Target, a MerR-family DNA-binding transcriptional regulator from Actinomycetes (possibly a single domain): MRIGEVAAKAGVSVRALRYYEQQDLLRSTRNSGGQRQYPAGAVERVRLIQRLYSEGLSSRTIREVLPFVDSGGAPPQLVELLEVELDRLDQQMTDLRQARDRLHSCITEAHEQDPHPLHLPAGPPHGTGRES

Starting design, a 93-residue minibinder: SKEAKKRFKELFKKFMDLVDKGEDSTEIRELYIELMKINPDDADDEDEDDDDGDDEEDEEFDIMFRKINPAYDSYVDKLEEERLELLKALRNR

Modelled complex:
Amino acid sequence: MRIGEVAAKAGVSVRALRYYEQQDLLRSTRNSGGQRQYPAGAVERVRLIQRLYSEGLSSRTIREVLPFVDSGGAPPQLVELLEVELDRLDQQMTDLRQARDRLHSCITEAHEQDPHPLHLPAGPPHGTGRES
Amino acid sequence: SKEAKKRFKELFKKFMDLVDKGEDSTEIRELYIELMKINPDDADDEDEDDDDGDDEEDEEFDIMFRKINPAYDSYVDKLEEERLELLKALRNR
Repeated sequence: MRIGEVAAKAGVSVRALRYYEQQDLLRSTRNSGGQRQYPAGAVERVRLIQRLYSEGLSSRTIREVLPFVDSGGAPPQLVELLEVELDRLDQQMTDLRQARDRLHSCITEAHEQDPHPLHLPAGPPHGTGRES
Repeated sequence: SKEAKKRFKELFKKFMDLVDKGEDSTEIRELYIELMKINPDDADDEDEDDDDGDDEEDEEFDIMFRKINPAYDSYVDKLEEERLELLKALRNR
């Protein structure tokens, strides 16, 4: 299957396919005319790659997942790996939101404990540095 | 088409700006996927991505496209790194 056909069927640009190949996420071979040829599963692989990116996975994580697909690995093995990575990302997102909320609260409390309004005629509470 | 090229450039600029600022990852991911779908060239260009750069306009989009993917990966890695640093700082309190 040629690159243009893969792109059309997968709903991505030819340039996107070149990028995926550069990242070792997609493989092609060359025919006797020097043209790229993709295996029969290429369209499905591109759709999987697109979905994994839309879920917020990095190219590195996606690269770790794809060998299970290549070996004909069972969907449960692929699902398990994806679930582990999603749980890690979800935990990180939750922790980050909580940390952001705590920082916001700390800033609000610092403002209340030292209600040092920025005096409009005097500028900030600290001496003004020179800026350019 | 000219409309596709214009839309690609608009979304590319927005995407790069959001990545540079470290904005909300949801919008960045949506823009990334949309950029991967838009073909500013003719969609029926055959199988010839072995062509070396030929048109100045084609070269312009090649340059932009090469920036999209590294920026996206850098954004995801940076977000993960920032989360870990923030968690460490909070635990030390």

The site on the target includes a helix bearing Arg15, Ala16, Tyr19 and Tyr20, the stretch from Gln50 to Ser59, and a helical surface from Leu86 to Leu96. The binder meets it with its second and third helices and the acidic loop between them. Nothing here is measured: every structure and binding effect is a model's prediction.

Each step edits the parent sequence, the best design so far. Residues belong to the binder unless assigned to the target.

## Step 1

Does Asp41→Pro with Tyr72→Asn improve binding, or is it a liability?

Prediction: It's a liability, and no reliable complex emerges. In the parent sequence, loop residue Asp41 forms a salt bridge with target Arg15, while Tyr72 in helix 3 lies against target Tyr53 and hydrogen-bonds to its backbone. Losing the charge, the ring or both may be responsible.

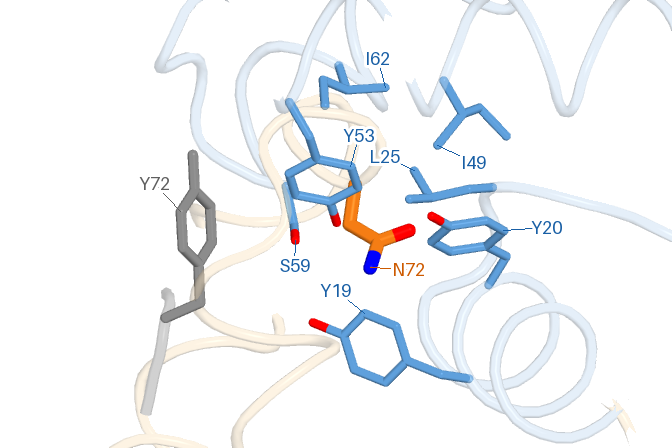
Tyr72→Asn overlaid on the parent pose near target Tyr19 and Tyr53, with the old side chain gray, the new one orange and target residues blue. Dashes in these pictures mark polar contacts in a single prediction; only those that persist from model to model count as bonds in the text.

## Step 2

Does Asp58→Tyr with Tyr72→Asn impair binding?

Prediction: Yes, binding is impaired, and the binder's placement is uncertain. Asp58 only grazes target Arg15 in the parent sequence. Asn72 is common to both setbacks, which suggests that it is too short to replace the ring against target Tyr53.

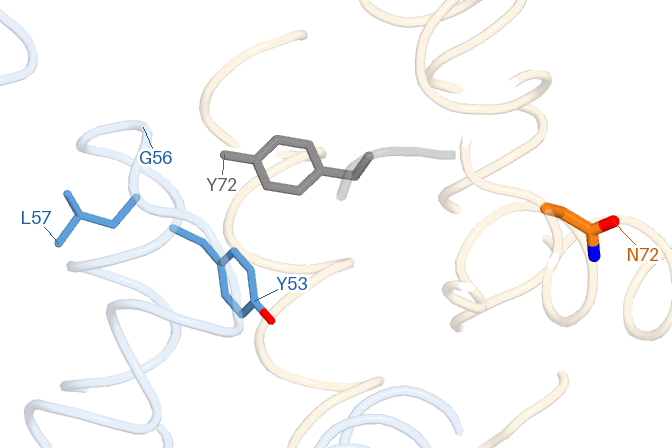
Tyr72→Asn overlaid on the parent pose beside target Tyr53, Gly56 and Leu57.

## Step 3

Is binding worse or better with Glu48→Ala and Glu80→Tyr?

Prediction: Neither; it is about unchanged, so the parent sequence stays. Glu48 gives up a faint contact with target Ile3, and neither residue at 80 engages the target consistently. The binder shifts and Arg83 leaves target Met93, apparently at little cost.

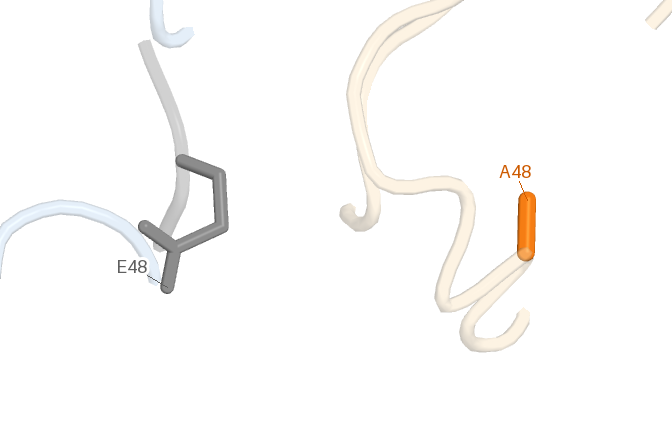
Glu48→Ala, with the old binder overlaid on the new pose and no target residue near enough to show.

## Step 4

Estimate whether Met36→Gln with Ala89→Ser improves, impairs or maintains binding.

Prediction: Likely improves, by a large margin, and both edits are carried forward. Gln36 in helix 2 keeps methionine's backbone hydrogen bond to target Ser13 and its contact with target Ala16, while its amide adds hydrogen bonds to target Tyr20 and Gln50. As the pose adjusts, Arg29 bonds to the backbone of target Ser54. Position 89 has no lasting contact, so glutamine is the likelier cause, though it is not tested alone.

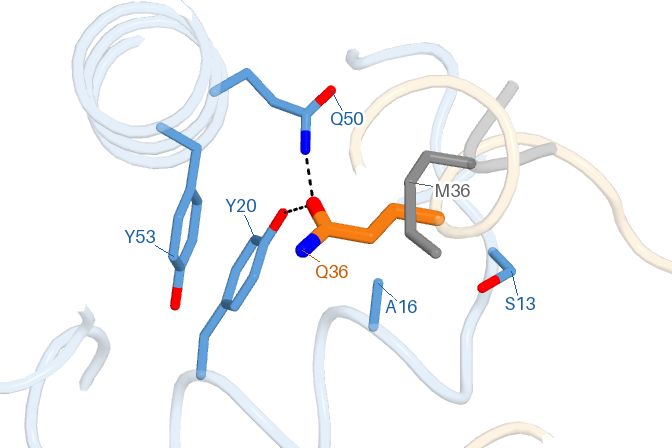
Met36→Gln among target Ser13, Ala16, Tyr20 and Gln50.

## Step 5

Is the variant with Glu23→Lys, Gly53→Pro and Asp73→Lys a stronger binder?

Prediction: No, it's much weaker, with no dependable pose. Of the original residues, only Asp73 holds the target, through hydrogen bonds to target Tyr19 and Ser59. Lysine cannot accept such bonds, although proline might also distort the binder's loop.

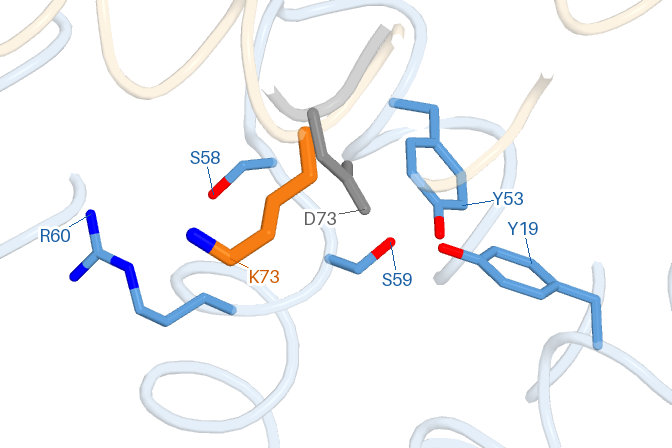
Asp73→Lys overlaid on the parent pose near target Tyr19, Ser59 and Arg60.

## Step 6

Do Gln36→Asp and Phe65→Arg leave the target bound more firmly than the parent sequence does?

Prediction: No, far less firmly, and the model cannot settle on a complex. Aspartate is probably too short for glutamine's hydrogen bonds. Phe65 rests against target Arg15 and Ala16, so arginine there would bring like charges together.

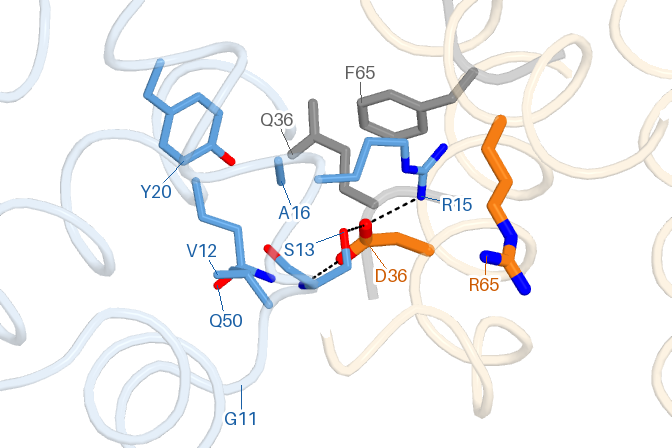
Gln36→Asp and Phe65→Arg with target Ser13, Arg15, Ala16, Tyr20 and Gln50.

## Step 7

Does Val76→Leu with Leu87→Glu improve binding, or is it a liability?

Prediction: It's a serious liability. Leu76 adds target Gly56 to valine's contacts with target Leu57 and Ser58, and Glu87 brushes target Leu96. But the binder moves: Arg29 loses target Ser54 and Gly56, and Ile33 loses target Tyr53. Extra bulk at 76 may push helix 2 out of place.

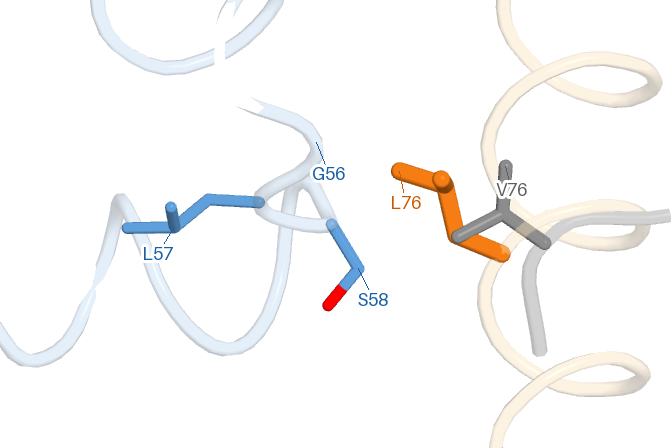
Val76→Leu beside target Gly56, Leu57 and Ser58, with the old binder overlaid on the new pose.

## Step 8

Do Phe61→Leu and Phe65→Leu impair binding?

Prediction: Yes, binding is impaired. Position 61 loses its light touch on target Arg15, while Leu65 keeps that partner but loses target Ala16. The pose shifts, breaking the Gln36 bond to target Gln50. Flat aromatic rings probably cover this arginine and its neighbor better than leucines do.

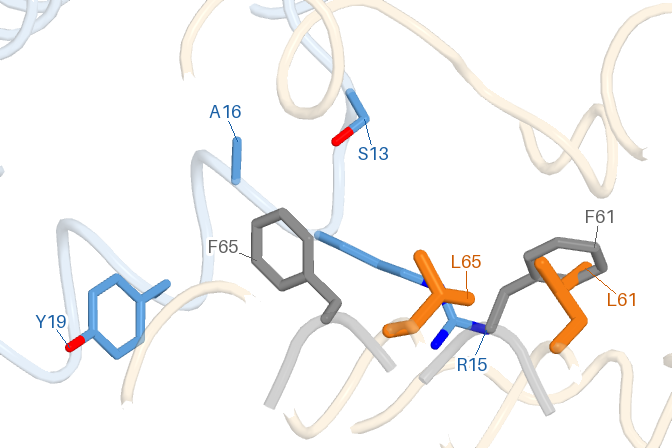
Phe61→Leu and Phe65→Leu near target Arg15, Ala16 and Tyr19.

## Step 9

Is binding worse or better with Lys37→Ser and Asp73→Leu?

Prediction: Much worse, with no trustworthy placement. Lys37 merely skims the target around its Ser13, whereas Asp73 makes hydrogen bonds that leucine cannot. Together with step 5, this suggests that target Ser59 needs a hydrogen-bond acceptor opposite it.

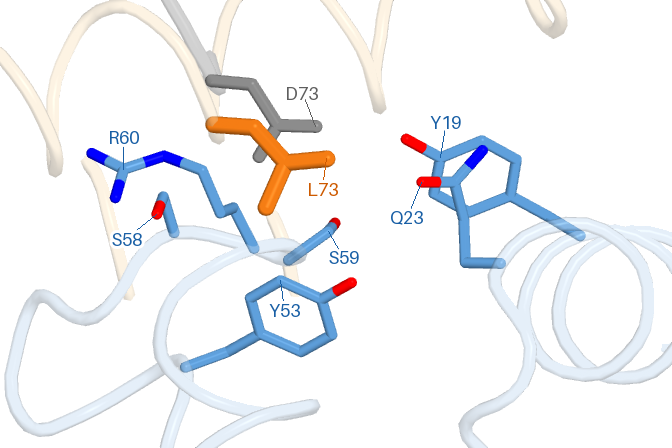
Asp73→Leu overlaid on the parent pose near target Tyr19 and Ser59.

## Step 10

Estimate whether Asn69→Phe with Asp77→Glu improves, impairs or maintains binding.

Prediction: Likely improves, and both edits join the parent sequence. Phe69 offers target Tyr19 a broader nonpolar face than asparagine does, and Phe61 settles against target Arg15. Glu77 still touches target Ser58 but lacks aspartate's hydrogen bond to it and salt bridge with target Arg60. Asp73 also loses its bond to target Tyr19. Better aromatic packing plausibly outweighs these losses.

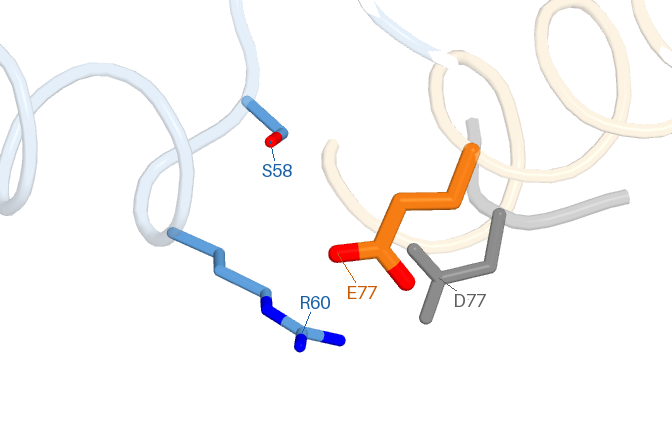
Asp77→Glu near target Ser58 and Arg60, with the old binder overlaid on the new pose.

## Step 11

Is the variant with Phe69→Leu and Glu80→Met a stronger binder?

Prediction: No, it's weaker. Leu69 still meets target Tyr19, and Met80 finds a new contact with target Leu81. However, the altered pose brings Arg83 close to target Arg88. That repulsion or the missing ring could explain the decline.

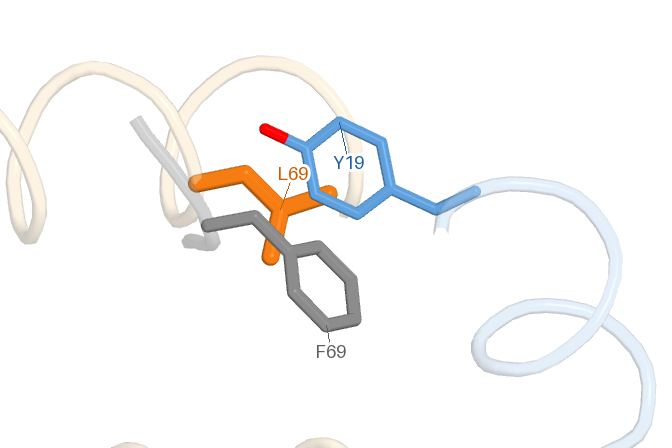
Phe69→Leu beside target Tyr19, with the old binder overlaid on the new pose.

## Step 12

Do Lys88→Pro and Arg91→Leu leave the target bound more firmly?

Prediction: No, about as firmly, and neither edit is kept. The pose moves, but these positions at the end of helix 3 make no persistent target contact before or after. That may be why even a helix-breaking proline is tolerated.

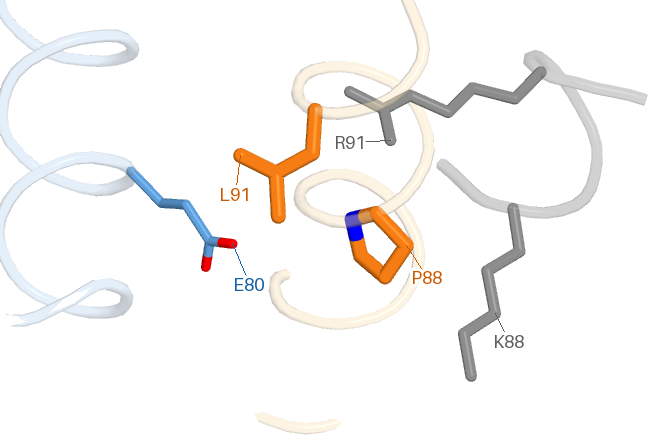
Lys88→Pro and Arg91→Leu with target Glu80, the old binder overlaid on the new pose.

## Step 13

Does Asp62→Tyr with Phe69→Pro improve binding, or is it a liability?

Prediction: It's a liability. Tyr62 replaces a salt bridge to target Arg15 with plain packing, and Phe61 slips off that arginine. Pro69 still touches target Tyr19, but it has no aromatic face and may bend helix 3.

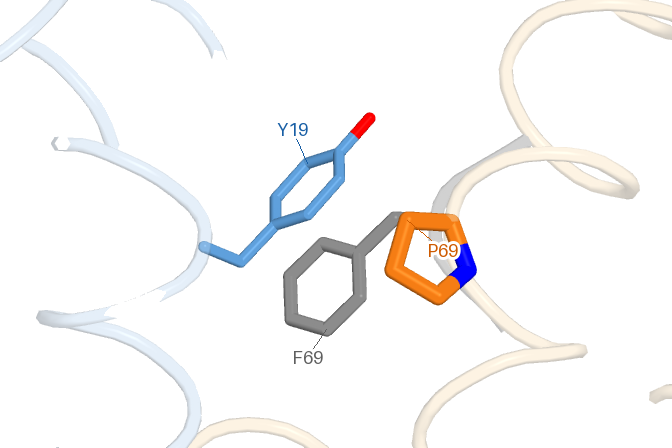
Phe69→Pro beside target Tyr19, with the old binder overlaid on the new pose.

## Step 14

Do Phe69→Leu and Arg83→Gln impair binding?

Prediction: Yes, severely. Leu69 stays against target Tyr19, but the binder shifts and Phe61 loses target Arg15. Neither residue at 83 has a stable partner. A second setback with Leu69 points toward the ring, though the contacts don't explain the size of this drop.

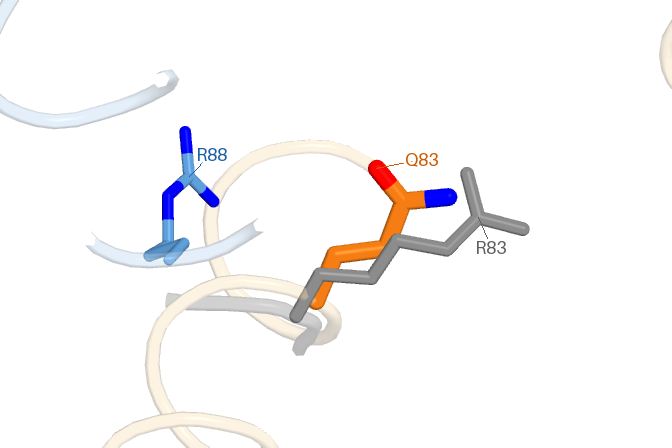
Arg83→Gln near target Arg88, with the old binder overlaid on the new pose.

## Step 15

Is binding worse or better with Glu3→Ala, Val76→Ala and Leu90→Phe?

Prediction: Better, and all three are carried forward. Ala76 retains contact with target Ser58, Phe90 newly reaches target Gln92, and position 3 stays clear of the target. Glu77 leaves target Ser58, but Tyr72 gains target Gly56 and Leu57, and Leu79 also meets that glycine. A smaller residue at 76 may let helix 3 sit closer, consistent with step 7, though no edit is isolated.

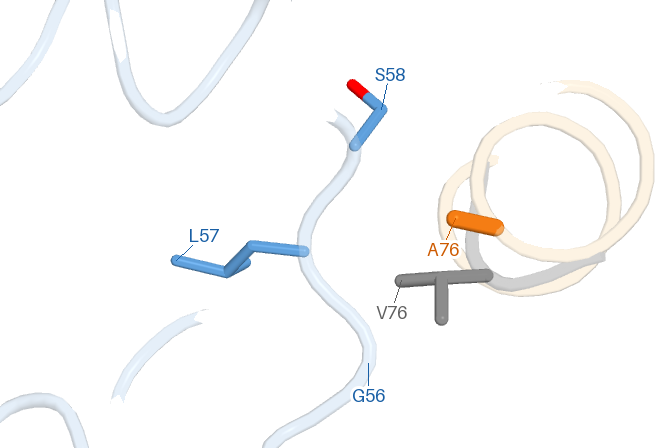
Val76→Ala beside target Gly56, Leu57 and Ser58, with the old binder overlaid on the new pose.

## Step 16

Estimate whether Gln36→Met, Arg66→Lys and Tyr72→Trp together improve, impair or maintain binding.

Prediction: They likely impair it. Met36 preserves the backbone bonds to target Ser13 but loses target Tyr20 and Gln50. Trp72 still lies against target Tyr53 without tyrosine's hydrogen bond to its backbone, and Arg29 loses target Ser54. Position 66 remains unengaged, so the missing hydrogen bonds are the likelier cause.

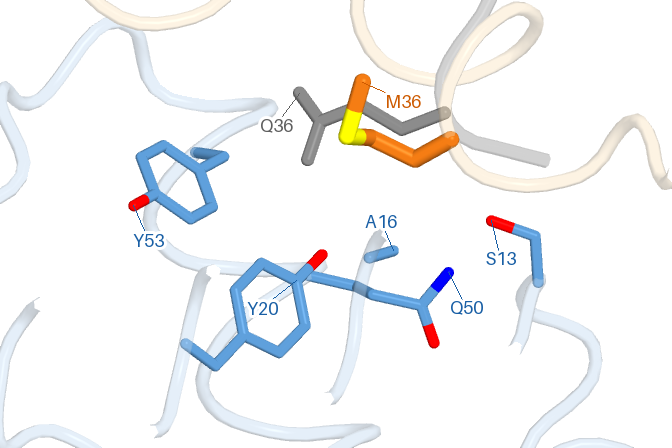
Gln36→Met among target Ser13, Ala16, Tyr20 and Gln50.

## Step 17

Is the variant with Asp52→Leu, Phe61→Lys and Phe69→Trp a stronger binder?

Prediction: No, it's far weaker. Leu52 reaches target Arg18 and Trp69 keeps target Tyr19, but Lys61 hardly meets target Arg15, and Asp62 loses its salt bridge there. Removing an acid and adding a base near this arginine probably hurts, and tryptophan's bulk may contribute to the shifted pose.

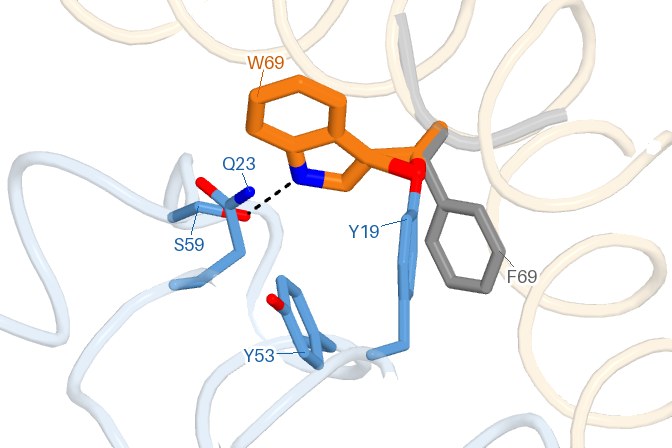
Phe69→Trp near target Tyr19, Gln23, Tyr53 and Ser59.

## Step 18

Do Asp47→His and Glu48→Tyr leave the target bound more firmly?

Prediction: No, about as firmly, so the parent sequence stands. Both loop acids only skirt target Arg30 and Arg36. His47 grazes target Arg2, while Tyr48 rests on target Val14 and hydrogen-bonds to target Arg18. Elsewhere, Asp24 gains a salt bridge with target Arg97. Why these additions bring no clear benefit is not evident.

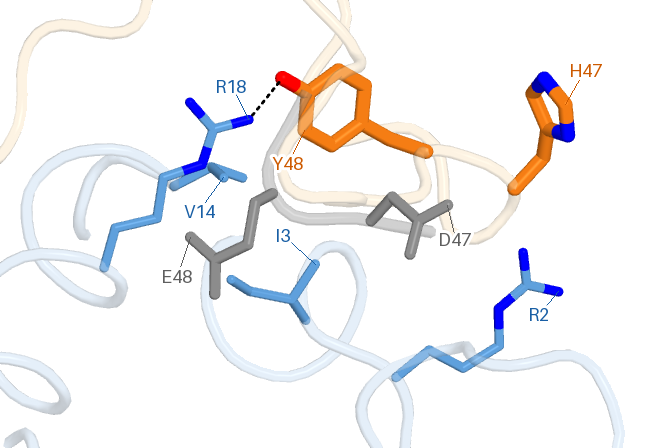
Asp47→His and Glu48→Tyr near target Arg2, Val14 and Arg18, with the old binder overlaid on the new pose.

## Step 19

Does Gln36→Phe with Arg83→His improve binding, or is it a liability?

Prediction: It's a major liability. Phe36 touches target Ala16 and Tyr20 but cannot make glutamine's side-chain hydrogen bonds. In this parent sequence, Arg83 bonds to the backbone of target Glu55, lies along target Leu86 and Leu89, and forms a salt bridge with target Asp90. His83 trades all that for contact with target Glu85. Either loss could be costly.

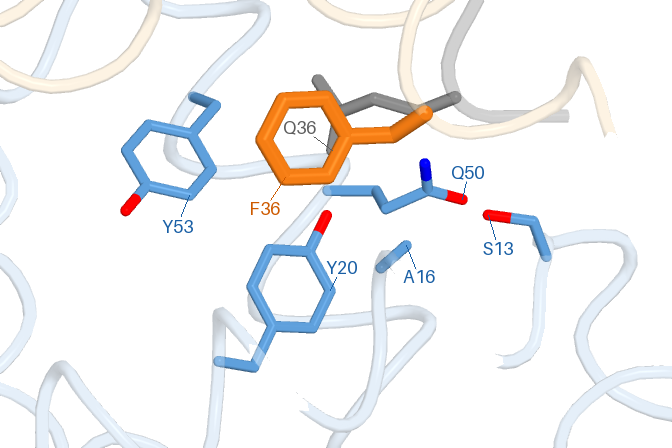
Gln36→Phe among target Ser13, Ala16, Tyr20 and Gln50.

## What this target wants

The best design comes from step 15 and is predicted to bind far better than the start, with a confidently modelled interface. It carries Glu3→Ala, Met36→Gln, Asn69→Phe, Val76→Ala, Asp77→Glu, Ala89→Ser and Leu90→Phe.

Final sequence: SKAAKKRFKELFKKFMDLVDKGEDSTEIRELYIELQKINPDDADDEDEDDDDGDDEEDEEFDIMFRKIFPAYDSYAEKLEEERLELLKSFRNR

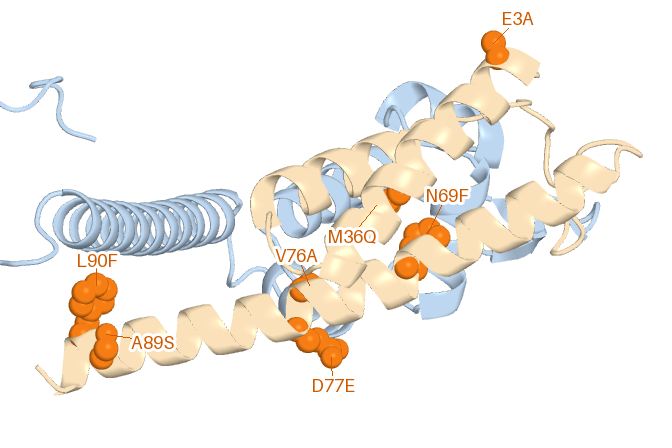
The final complex, with the target pale blue, the binder pale orange and side chains that differ from the start as orange spheres.

Because the edits come in groups, each position's preference is an inference. The predictions favor glutamine at 36, bonding to target Tyr20 and Gln50; tyrosine at 72, against target Tyr53 and the following loop; and aspartate at 73, facing target Ser59. They favor phenylalanines at 61 and 65 with Asp62 around target Arg15, phenylalanine at 69 against target Tyr19, and a small residue at 76. In the final model, Arg29 and Arg83 both pair with target Asp90, and Glu80 bonds to target Ser58 and Thr61.

The predictions disfavor positive charge near target Arg15, extra bulk at 76, leucine in place of the interface phenylalanines, and losing the hydrogen-bonding groups at 36, 72 and 73. The edits tried at 47, 48, 88 and 91 make little predicted difference.